Antibody Fv variants against a PqqD family protein

The target is a PqqD family protein from Bacteroidaceae, with the sequence: MKIKNGFTLHQIGDEHIIMHNGTGNVDFSNIISLNPTATRLWQHVEGTDFNTDTLTDFLTENYEVDAKTAKRDAEQLIKNWLEAGIIE

Starting Fv, with its heavy chain (HC) and light chain (LC) each numbered sequentially: VH: QVQLVQSGAEVKKPGASVKVSCKASGYNFLISAINWMRQAPGQGLEWMGWIFHPLDQATYADKFQGRVTFTLDTSISTAYMELSRLRSDDTAVYYCARLNYRWLAFDYWGQGTLVTVSS VL: DVVMTQSPLSLPVTLGQPASISCRSSQSLLSDNGKNLLHWYLQKPGQSPQLLIYLASKRESGVPDRFSGSGSGTDFTLKISRVEAEDVGVYYCMQSLQDRATFGQGTKLEIK

Structure prediction before any mutation:
Amino acid sequence: MKIKNGFTLHQIGDEHIIMHNGTGNVDFSNIISLNPTATRLWQHVEGTDFNTDTLTDFLTENYEVDAKTAKRDAEQLIKNWLEAGIIE
Amino acid sequence: QVQLVQSGAEVKKPGASVKVSCKASGYNFLISAINWMRQAPGQGLEWMGWIFHPLDQATYADKFQGRVTFTLDTSISTAYMELSRLRSDDTAVYYCARLNYRWLAFDYWGQGTLVTVSS
Amino acid sequence: DVVMTQSPLSLPVTLGQPASISCRSSQSLLSDNGKNLLHWYLQKPGQSPQLLIYLASKRESGVPDRFSGSGSGTDFTLKISRVEAEDVGVYYCMQSLQDRATFGQGTKLEIK
Repeated sequence: MKIKNGFTLHQIGDEHIIMHNGTGNVDFSNIISLNPTATRLWQHVEGTDFNTDTLTDFLTENYEVDAKTAKRDAEQLIKNWLEAGIIE
Repeated sequence: QVQLVQSGAEVKKPGASVKVSCKASGYNFLISAINWMRQAPGQGLEWMGWIFHPLDQATYADKFQGRVTFTLDTSISTAYMELSRLRSDDTAVYYCARLNYRWLAFDYWGQGTLVTVSS
Repeated sequence: DVVMTQSPLSLPVTLGQPASISCRSSQSLLSDNGKNLLHWYLQKPGQSPQLLIYLASKRESGVPDRFSGSGSGTDFTLKISRVEAEDVGVYYCMQSLQDRATFGQGTKLEIK
């Protein structure tokens, strides 16, 4: 999986959002807000090919979470990003 | 609970300007798109445009281009609509509304602000 | 500009009877995701508009099931199976294609 071209992370105050900024027209349907953990995961995989294990390993290496919980959370995050149309 | 609370009614003379406020609460205002509509007495709804803070961008319907300006004060979660060179046919109720990104519909509206332009 | 045309513009209805409102757009409102970007609002007397139906057929939370929306592309319909006194007001269709909005002219529903 990879992040589609044109999707970038933006810091707006204390919030982080993903939006497409390469075409001159805004597409509000692709906007997603990221919590701090999701922000770090995005920064970790940006510009790379990744899979569920990539995210799971990052979570277990950087947070106090077991592998089963980390995998479930990674799967849910990937599902959310696929549904938002920002990864392929 | 999402709320949009607008400023009170105003009476203006032709040629003046009006600035209507829209204070948001109950959601993340900084990442929202605020849309503005108006409704002349006995008439339908008319879209005026939107403002979107993350891109520092506003879009105006062609009819209002050059007379309307949208601004934000992010410190108080408030959007503003300013309409200049007022005419009698600008007499209307002005509404702000939040865009829902999943549906692309306006799910929450302010209570409206009556602006009366009379000579 | 997408033009939205409602009919009828005035709709007197007997209490308990069905009502139907048509909305037609000058171009297809079907997005690349297969969603119809057509929404219905009700403005009760003296109130702000309220979202009634979104994406052509989805009821907003708290909207009674006597309201239904249908249609695709350019032709859309709002139906009320049994009109109640609280349904009085002006009904608007709205398109939101390409992050711009256009409203129909409105349909004033009254009890006769």

All structures and binding outcomes here are computed predictions, and none has been checked by experiment.

Design 1. How does the starting Fv respond to HC F52Y + LC D99G? Prediction: It scores below the start. HC F52, in CDR-H2, lies against target M19, V26, F28 and I31, while LC D99, in CDR-L3, touches target F28 and sits near the like charge of target D27. Tyrosine brings a hydroxyl into a greasy patch, and glycine gives up a side chain along with the charge. The variant cannot be placed reliably on the target, and either mutation could be responsible.

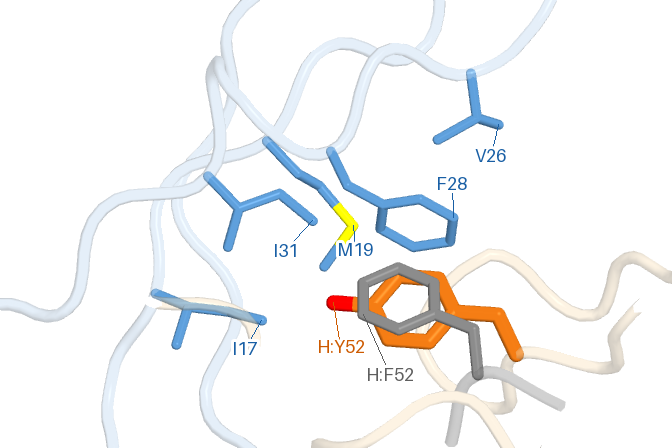
HC F52Y is shown with the old side chain in gray, the new one in orange, and target I17, M19, V26, F28 and I31 in blue. These views use one predicted model apiece and draw its polar contacts as dashes; the text counts only contacts that most of the models share.

Design 2. What does HC L30H + HC P54W do? Prediction: The pair is predicted to bind worse than the start. HC L30, in CDR-H1, only grazes target I12 and G13, whereas HC P54, in CDR-H2, rests on the target strand residues I12, I17 and M19. Tryptophan may be too bulky for the proline's place, but the model settles on no clear arrangement, and the histidine's share is unknown.

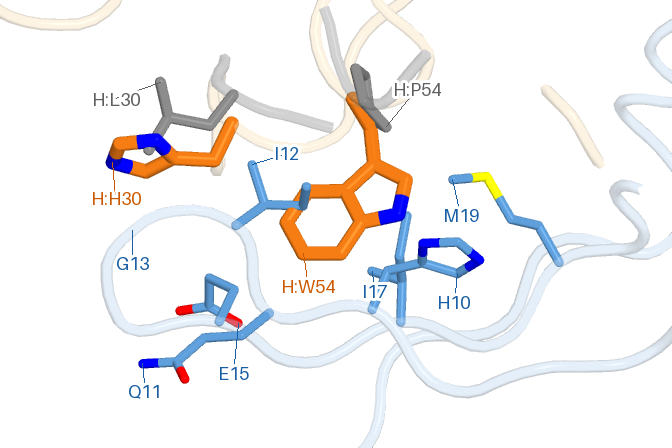
HC L30H + HC P54W is overlaid on the earlier pose, near target I12, G13, I17 and M19.

Design 3. How does HC P54M fare as a single mutation? Prediction: The calculation disfavors it relative to the start. Methionine is hydrophobic, like target I12, I17 and M19, yet no dependable complex emerges. This suggests that proline's compact shape, or its restraint on the loop backbone, matters more than greasiness alone.

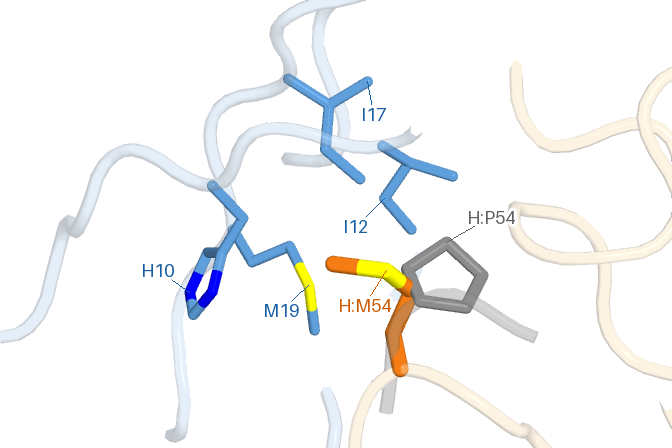
HC P54M appears beside target H10, I12, I17 and M19.

Design 4. What happens next door, with HC L55F? Prediction: The modelled interaction gets weaker than at the start. The CDR-H2 leucine contacts target M19 and V26. A rigid aromatic ring may fit that surface less well, although the variant's position is too uncertain to show how.

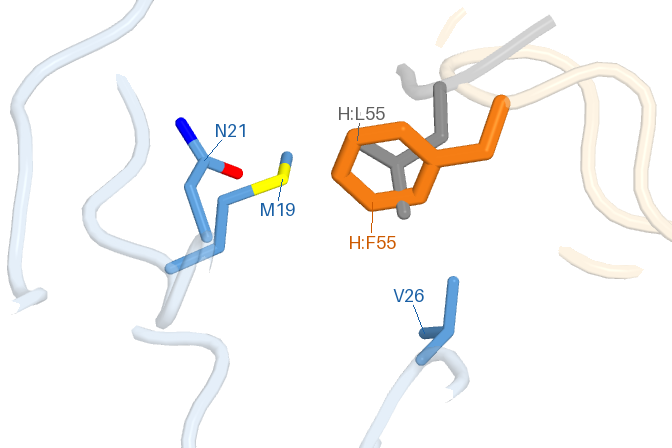
HC L55F is drawn with target M19, N21 and V26.

Design 5. What is the effect of HC L104K in CDR-H3? Prediction: This is a poorer predicted binder than the start. HC L104 is one of several side chains gathered around target F28. Putting a charge beside that ring is plausibly costly, but there is no trustworthy structure from which to read the lysine's contacts.

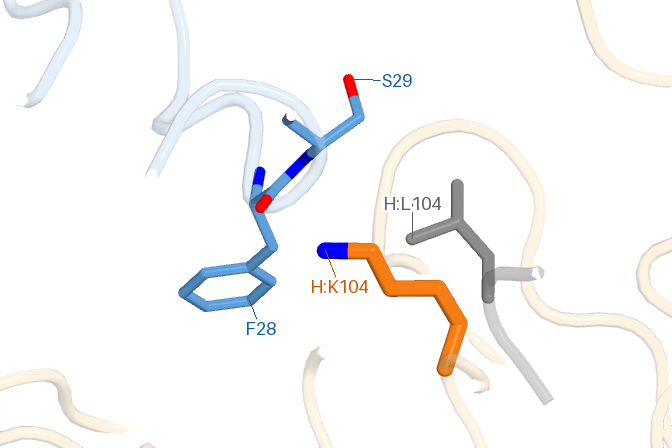
HC L104K is shown next to target F28 and S29.

Design 6. Where does HC Y101W + LC D99F rank? Prediction: It scores below the start, which remains the best design so far. HC Y101, in CDR-H3, leans on target F28 and I31, and LC D99 also meets target F28. Enlarging both side chains could crowd that ring. The complex is not modelled with confidence, and the two effects cannot be separated.

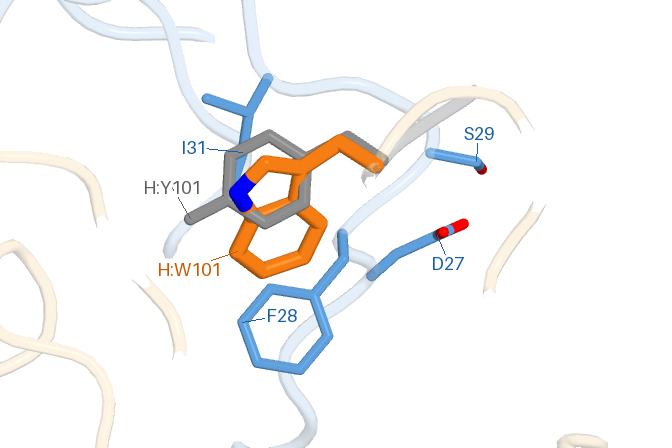
HC Y101W is overlaid on the earlier pose, with target D27, F28, S29 and I31.

Design 7. What does HC Y101R do on its own? Prediction: It is predicted to bind far better than the start and becomes the best design so far. Arginine keeps the tyrosine's contacts with target F28 and I31, and adds hydrogen bonds to target S33 and the backbone of target I31. Its long stem appears to supply the packing while its tip reaches polar partners. Elsewhere, HC I31 gains contact with target E15, and LC D99 meets target N25 and hydrogen bonds to the backbone of target V26. HC F52 loses touch with target M19.

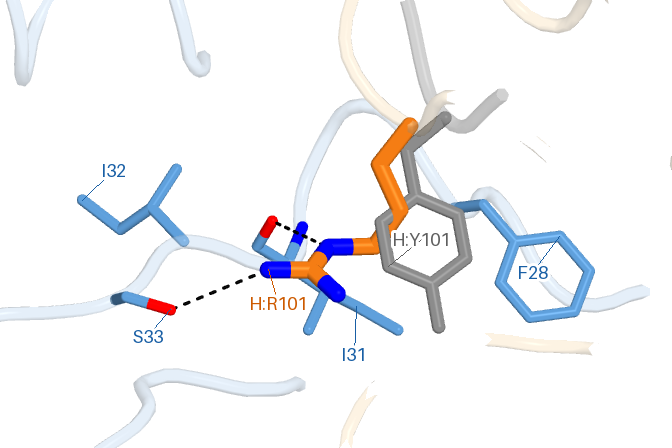
HC Y101R is seen among target F28, I31, I32 and S33.

Design 8. With HC Y101R carried forward, how does HC L104D fare? Prediction: The modelled interaction is weaker than in design 7. Leucine lies against target F28 and S29, whereas aspartate only brushes F28. LC D99 also loses its contact with target N25 and its hydrogen bond to target V26. A short, charged side chain seems a poor neighbor for the target's aromatic ring.

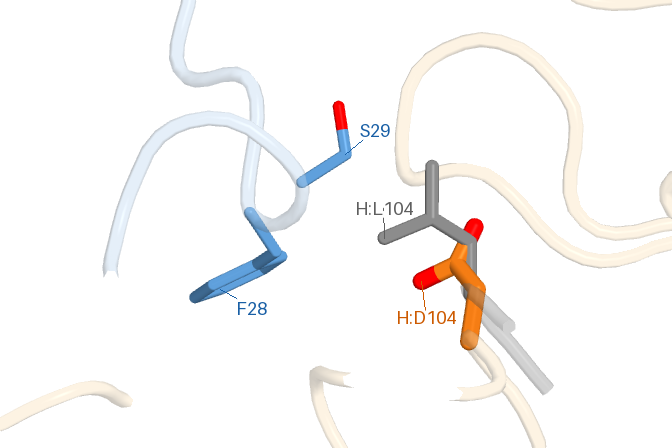
HC L104D appears with target F28 and S29.

Design 9. What follows from HC N28D in CDR-H1? Prediction: The variant scores far below design 7. In that design, the asparagine hydrogen bonds to target E15. Aspartate has nearly the same shape, but lacks the amide donor and would face the glutamate with a like charge. That is a likely explanation, though no reliable placement is available to confirm it.

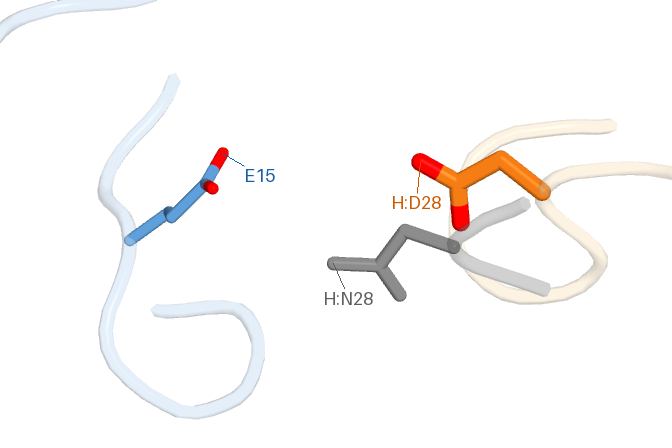
HC N28D is drawn beside target E15.

Design 10. How does HC L55F behave now that HC R101 is present? Prediction: It is a far poorer predicted binder than design 7. Phenylalanine retains target M19 and V26 and also reaches target I31, while HC L30 picks up target I12. However, the hydrogen bond from HC N28 to target E15 disappears, HC L104 loses target S29, and LC D99 leaves target N25 and lies near the like charge of target D27. The larger ring may be gaining local contact by nudging the rest of the interface out of place.

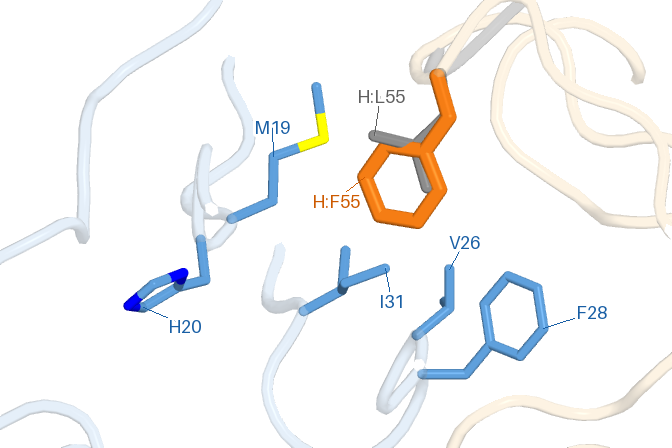
HC L55F is shown with target M19, H20, V26, F28 and I31.

Design 11. What does the calculation make of HC P54F? Prediction: It is strongly disfavored against design 7. Proline's fit on target I12, I17 and M19 gives way to a complex with no well-defined arrangement. As with methionine, extra bulk or a looser loop could be the cause.

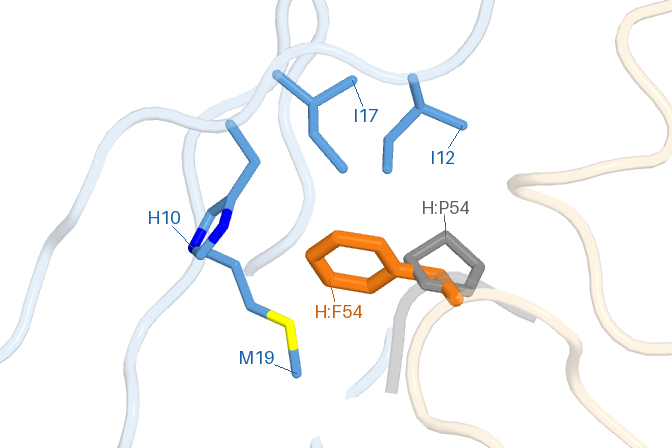
HC P54F is seen near target H10, I12, I17 and M19.

Design 12. What happens with HC Q57K in CDR-H2? Prediction: The modelled interaction gets stronger than in design 7, making this the best design so far. Glutamine makes only glancing contact with target V26, while lysine hydrogen bonds to the backbone of target G24. Its length and terminal amine probably suit an exposed carbonyl in this target loop.

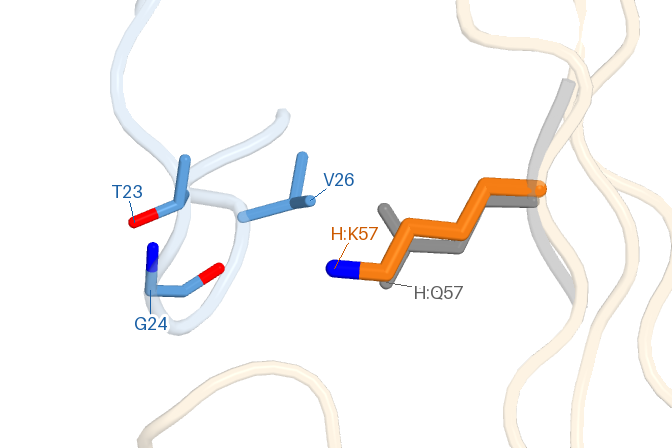
HC Q57K appears alongside target T23, G24 and V26.

Design 13. On top of HC Q57K + HC Y101R, what does HC L55V do? Prediction: It is predicted to bind worse than design 12. The shorter valine still touches target M19 but no longer reaches target V26. Taken with the phenylalanine results, this suggests that leucine is long enough to span the patch without disturbing its surroundings.

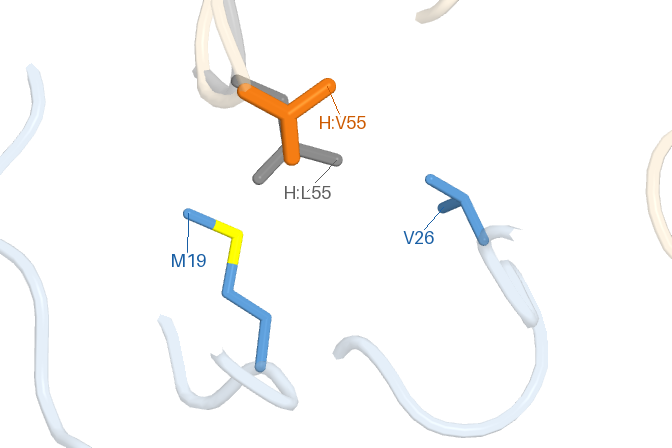
HC L55V is drawn with target M19 and V26.

Design 14. How does LC D99E compare? Prediction: It scores far below design 12. Aspartate nestles against target N25, V26 and F28 and hydrogen bonds to the V26 backbone. Glutamate keeps that bond and the N25 contact, but loses the packing against V26 and F28. Since the charge is unchanged, the added length is the likely problem.

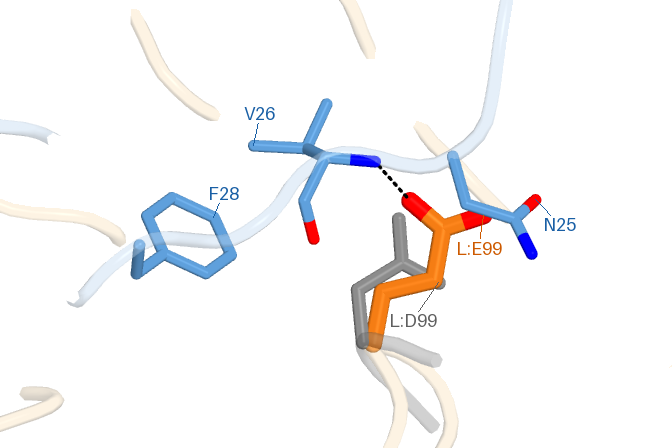
LC D99E is shown beside target N25, V26 and F28.

Design 15. And what about LC D99T at the same position? Prediction: Binding is expected to be far worse than for design 12. Threonine removes the charge and branches close to the backbone, and the model cannot position the variant with any certainty. Together with the glutamate result, this points to a specific fit of aspartate against target N25, V26 and F28.

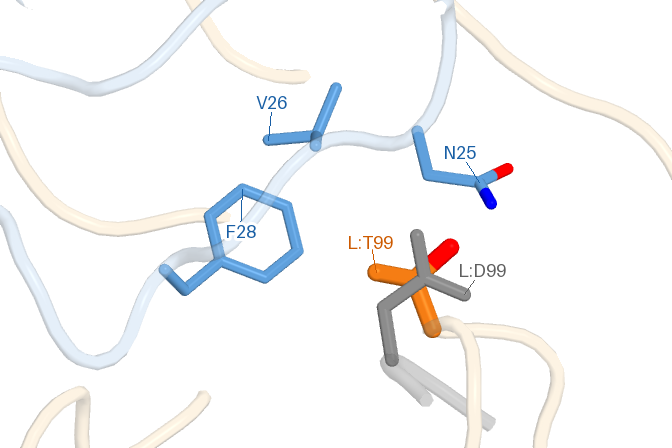
LC D99T appears near target N25, V26 and F28.

Design 16. What comes of HC L104Q + LC N33K? Prediction: The calculation favors the pair over design 12, and it becomes the best design so far. LC N33, in CDR-L1, has no consistent contact with the target. Lysine there forms a salt bridge with target D27, hydrogen bonds to target S29 and the backbone of target A84, and rests against A84. Meanwhile, HC Q104 trades leucine's packing against target F28 and S29 for light contact with target D27, F28 and S29, and LC D32 now lies near the like charge of target D27. The new lysine contacts offer a plausible explanation, but neither mutation is tested alone, so the gain belongs to the pair.

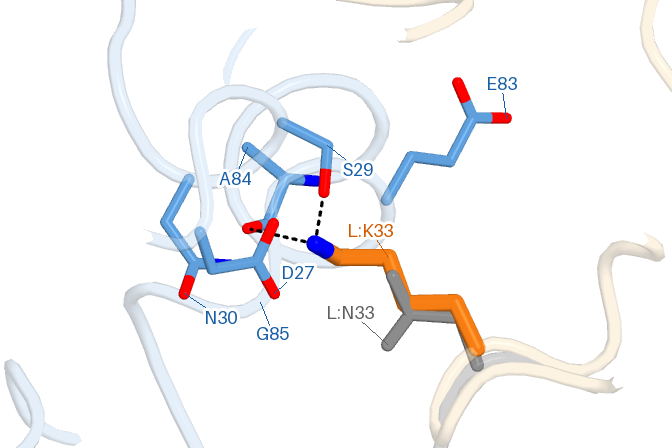
LC N33K is seen with target D27, S29, N30, E83, A84 and G85.

Design 17. With that pair retained, how does HC P54R fare? Prediction: It is a far poorer predicted binder than design 16. A long, charged side chain replaces the proline that sits on hydrophobic target I12, I17 and M19, and no credible binding arrangement results. Every replacement tried here is both larger than proline and less restrictive of the backbone, so either property could explain the pattern.

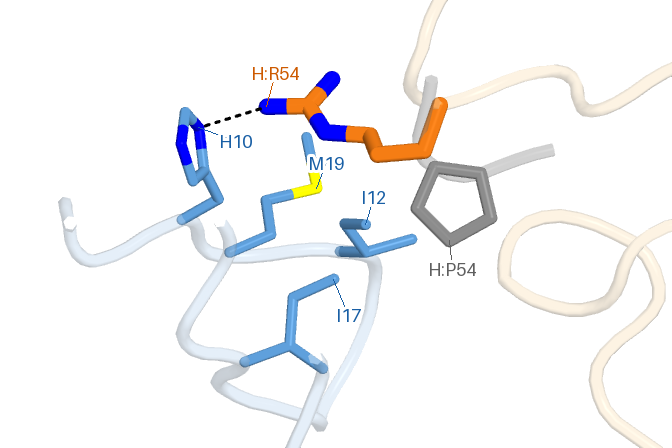
HC P54R is drawn next to target H10, I12, I17 and M19.

The best design overall is design 16, which carries HC Q57K + HC Y101R + HC L104Q + LC N33K. It scores far above the start, and its interface is modelled with confidence.

Its sequence is: VH: QVQLVQSGAEVKKPGASVKVSCKASGYNFLISAINWMRQAPGQGLEWMGWIFHPLDKATYADKFQGRVTFTLDTSISTAYMELSRLRSDDTAVYYCARLNRRWQAFDYWGQGTLVTVSS VL: DVVMTQSPLSLPVTLGQPASISCRSSQSLLSDKGKNLLHWYLQKPGQSPQLLIYLASKRESGVPDRFSGSGSGTDFTLKISRVEAEDVGVYYCMQSLQDRATFGQGTKLEIK

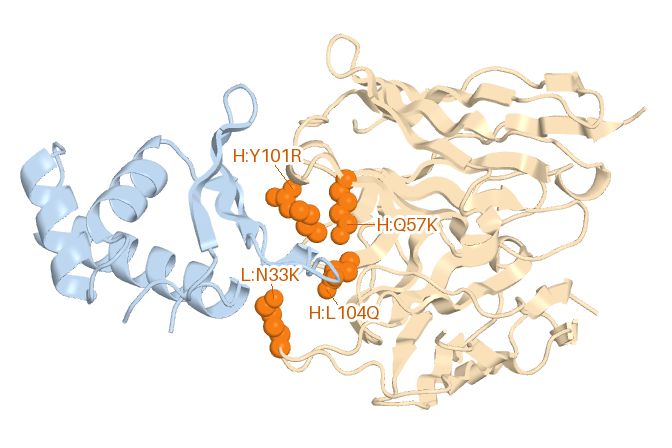
The whole final complex is shown with the target in pale blue, the binder in pale orange, and the side chains that differ from the start as orange spheres.

What does this target want from a binder? The predictions favor a hydrophobic cradle for target F28, built from HC A33, W50, F52 and L99 and the stem of HC R101. Beside it, they favor nonpolar side chains of modest size: HC I31 and P54 on the target strand surface of I12, I17 and M19, and HC L55 spanning target M19 and V26.

Around that core, they favor hydrogen bond donors that can reach the target's backbone and acidic side chains. Arginine at HC 101, bonded to the backbone of target I31, gives the largest predicted gain, and lysine at HC 57 adds a bond to the backbone of target G24. The amide of HC N28 pairs with target E15, and HC R102 forms a salt bridge with target E83 in the final model, though that position is never varied. Lysine at LC 33, facing target D27, is favored together with glutamine at HC 104. Acidic residues have a place too, since aspartate is preferred at LC 99, against target N25, V26 and F28.

The predictions argue against larger residues at HC 54, phenylalanine or valine at HC 55, an acid at HC 28, a charge of either sign at HC 104, and glutamate or threonine at LC 99. They also favor judging each mutation across the whole interface, because a contact gained locally can come with losses elsewhere.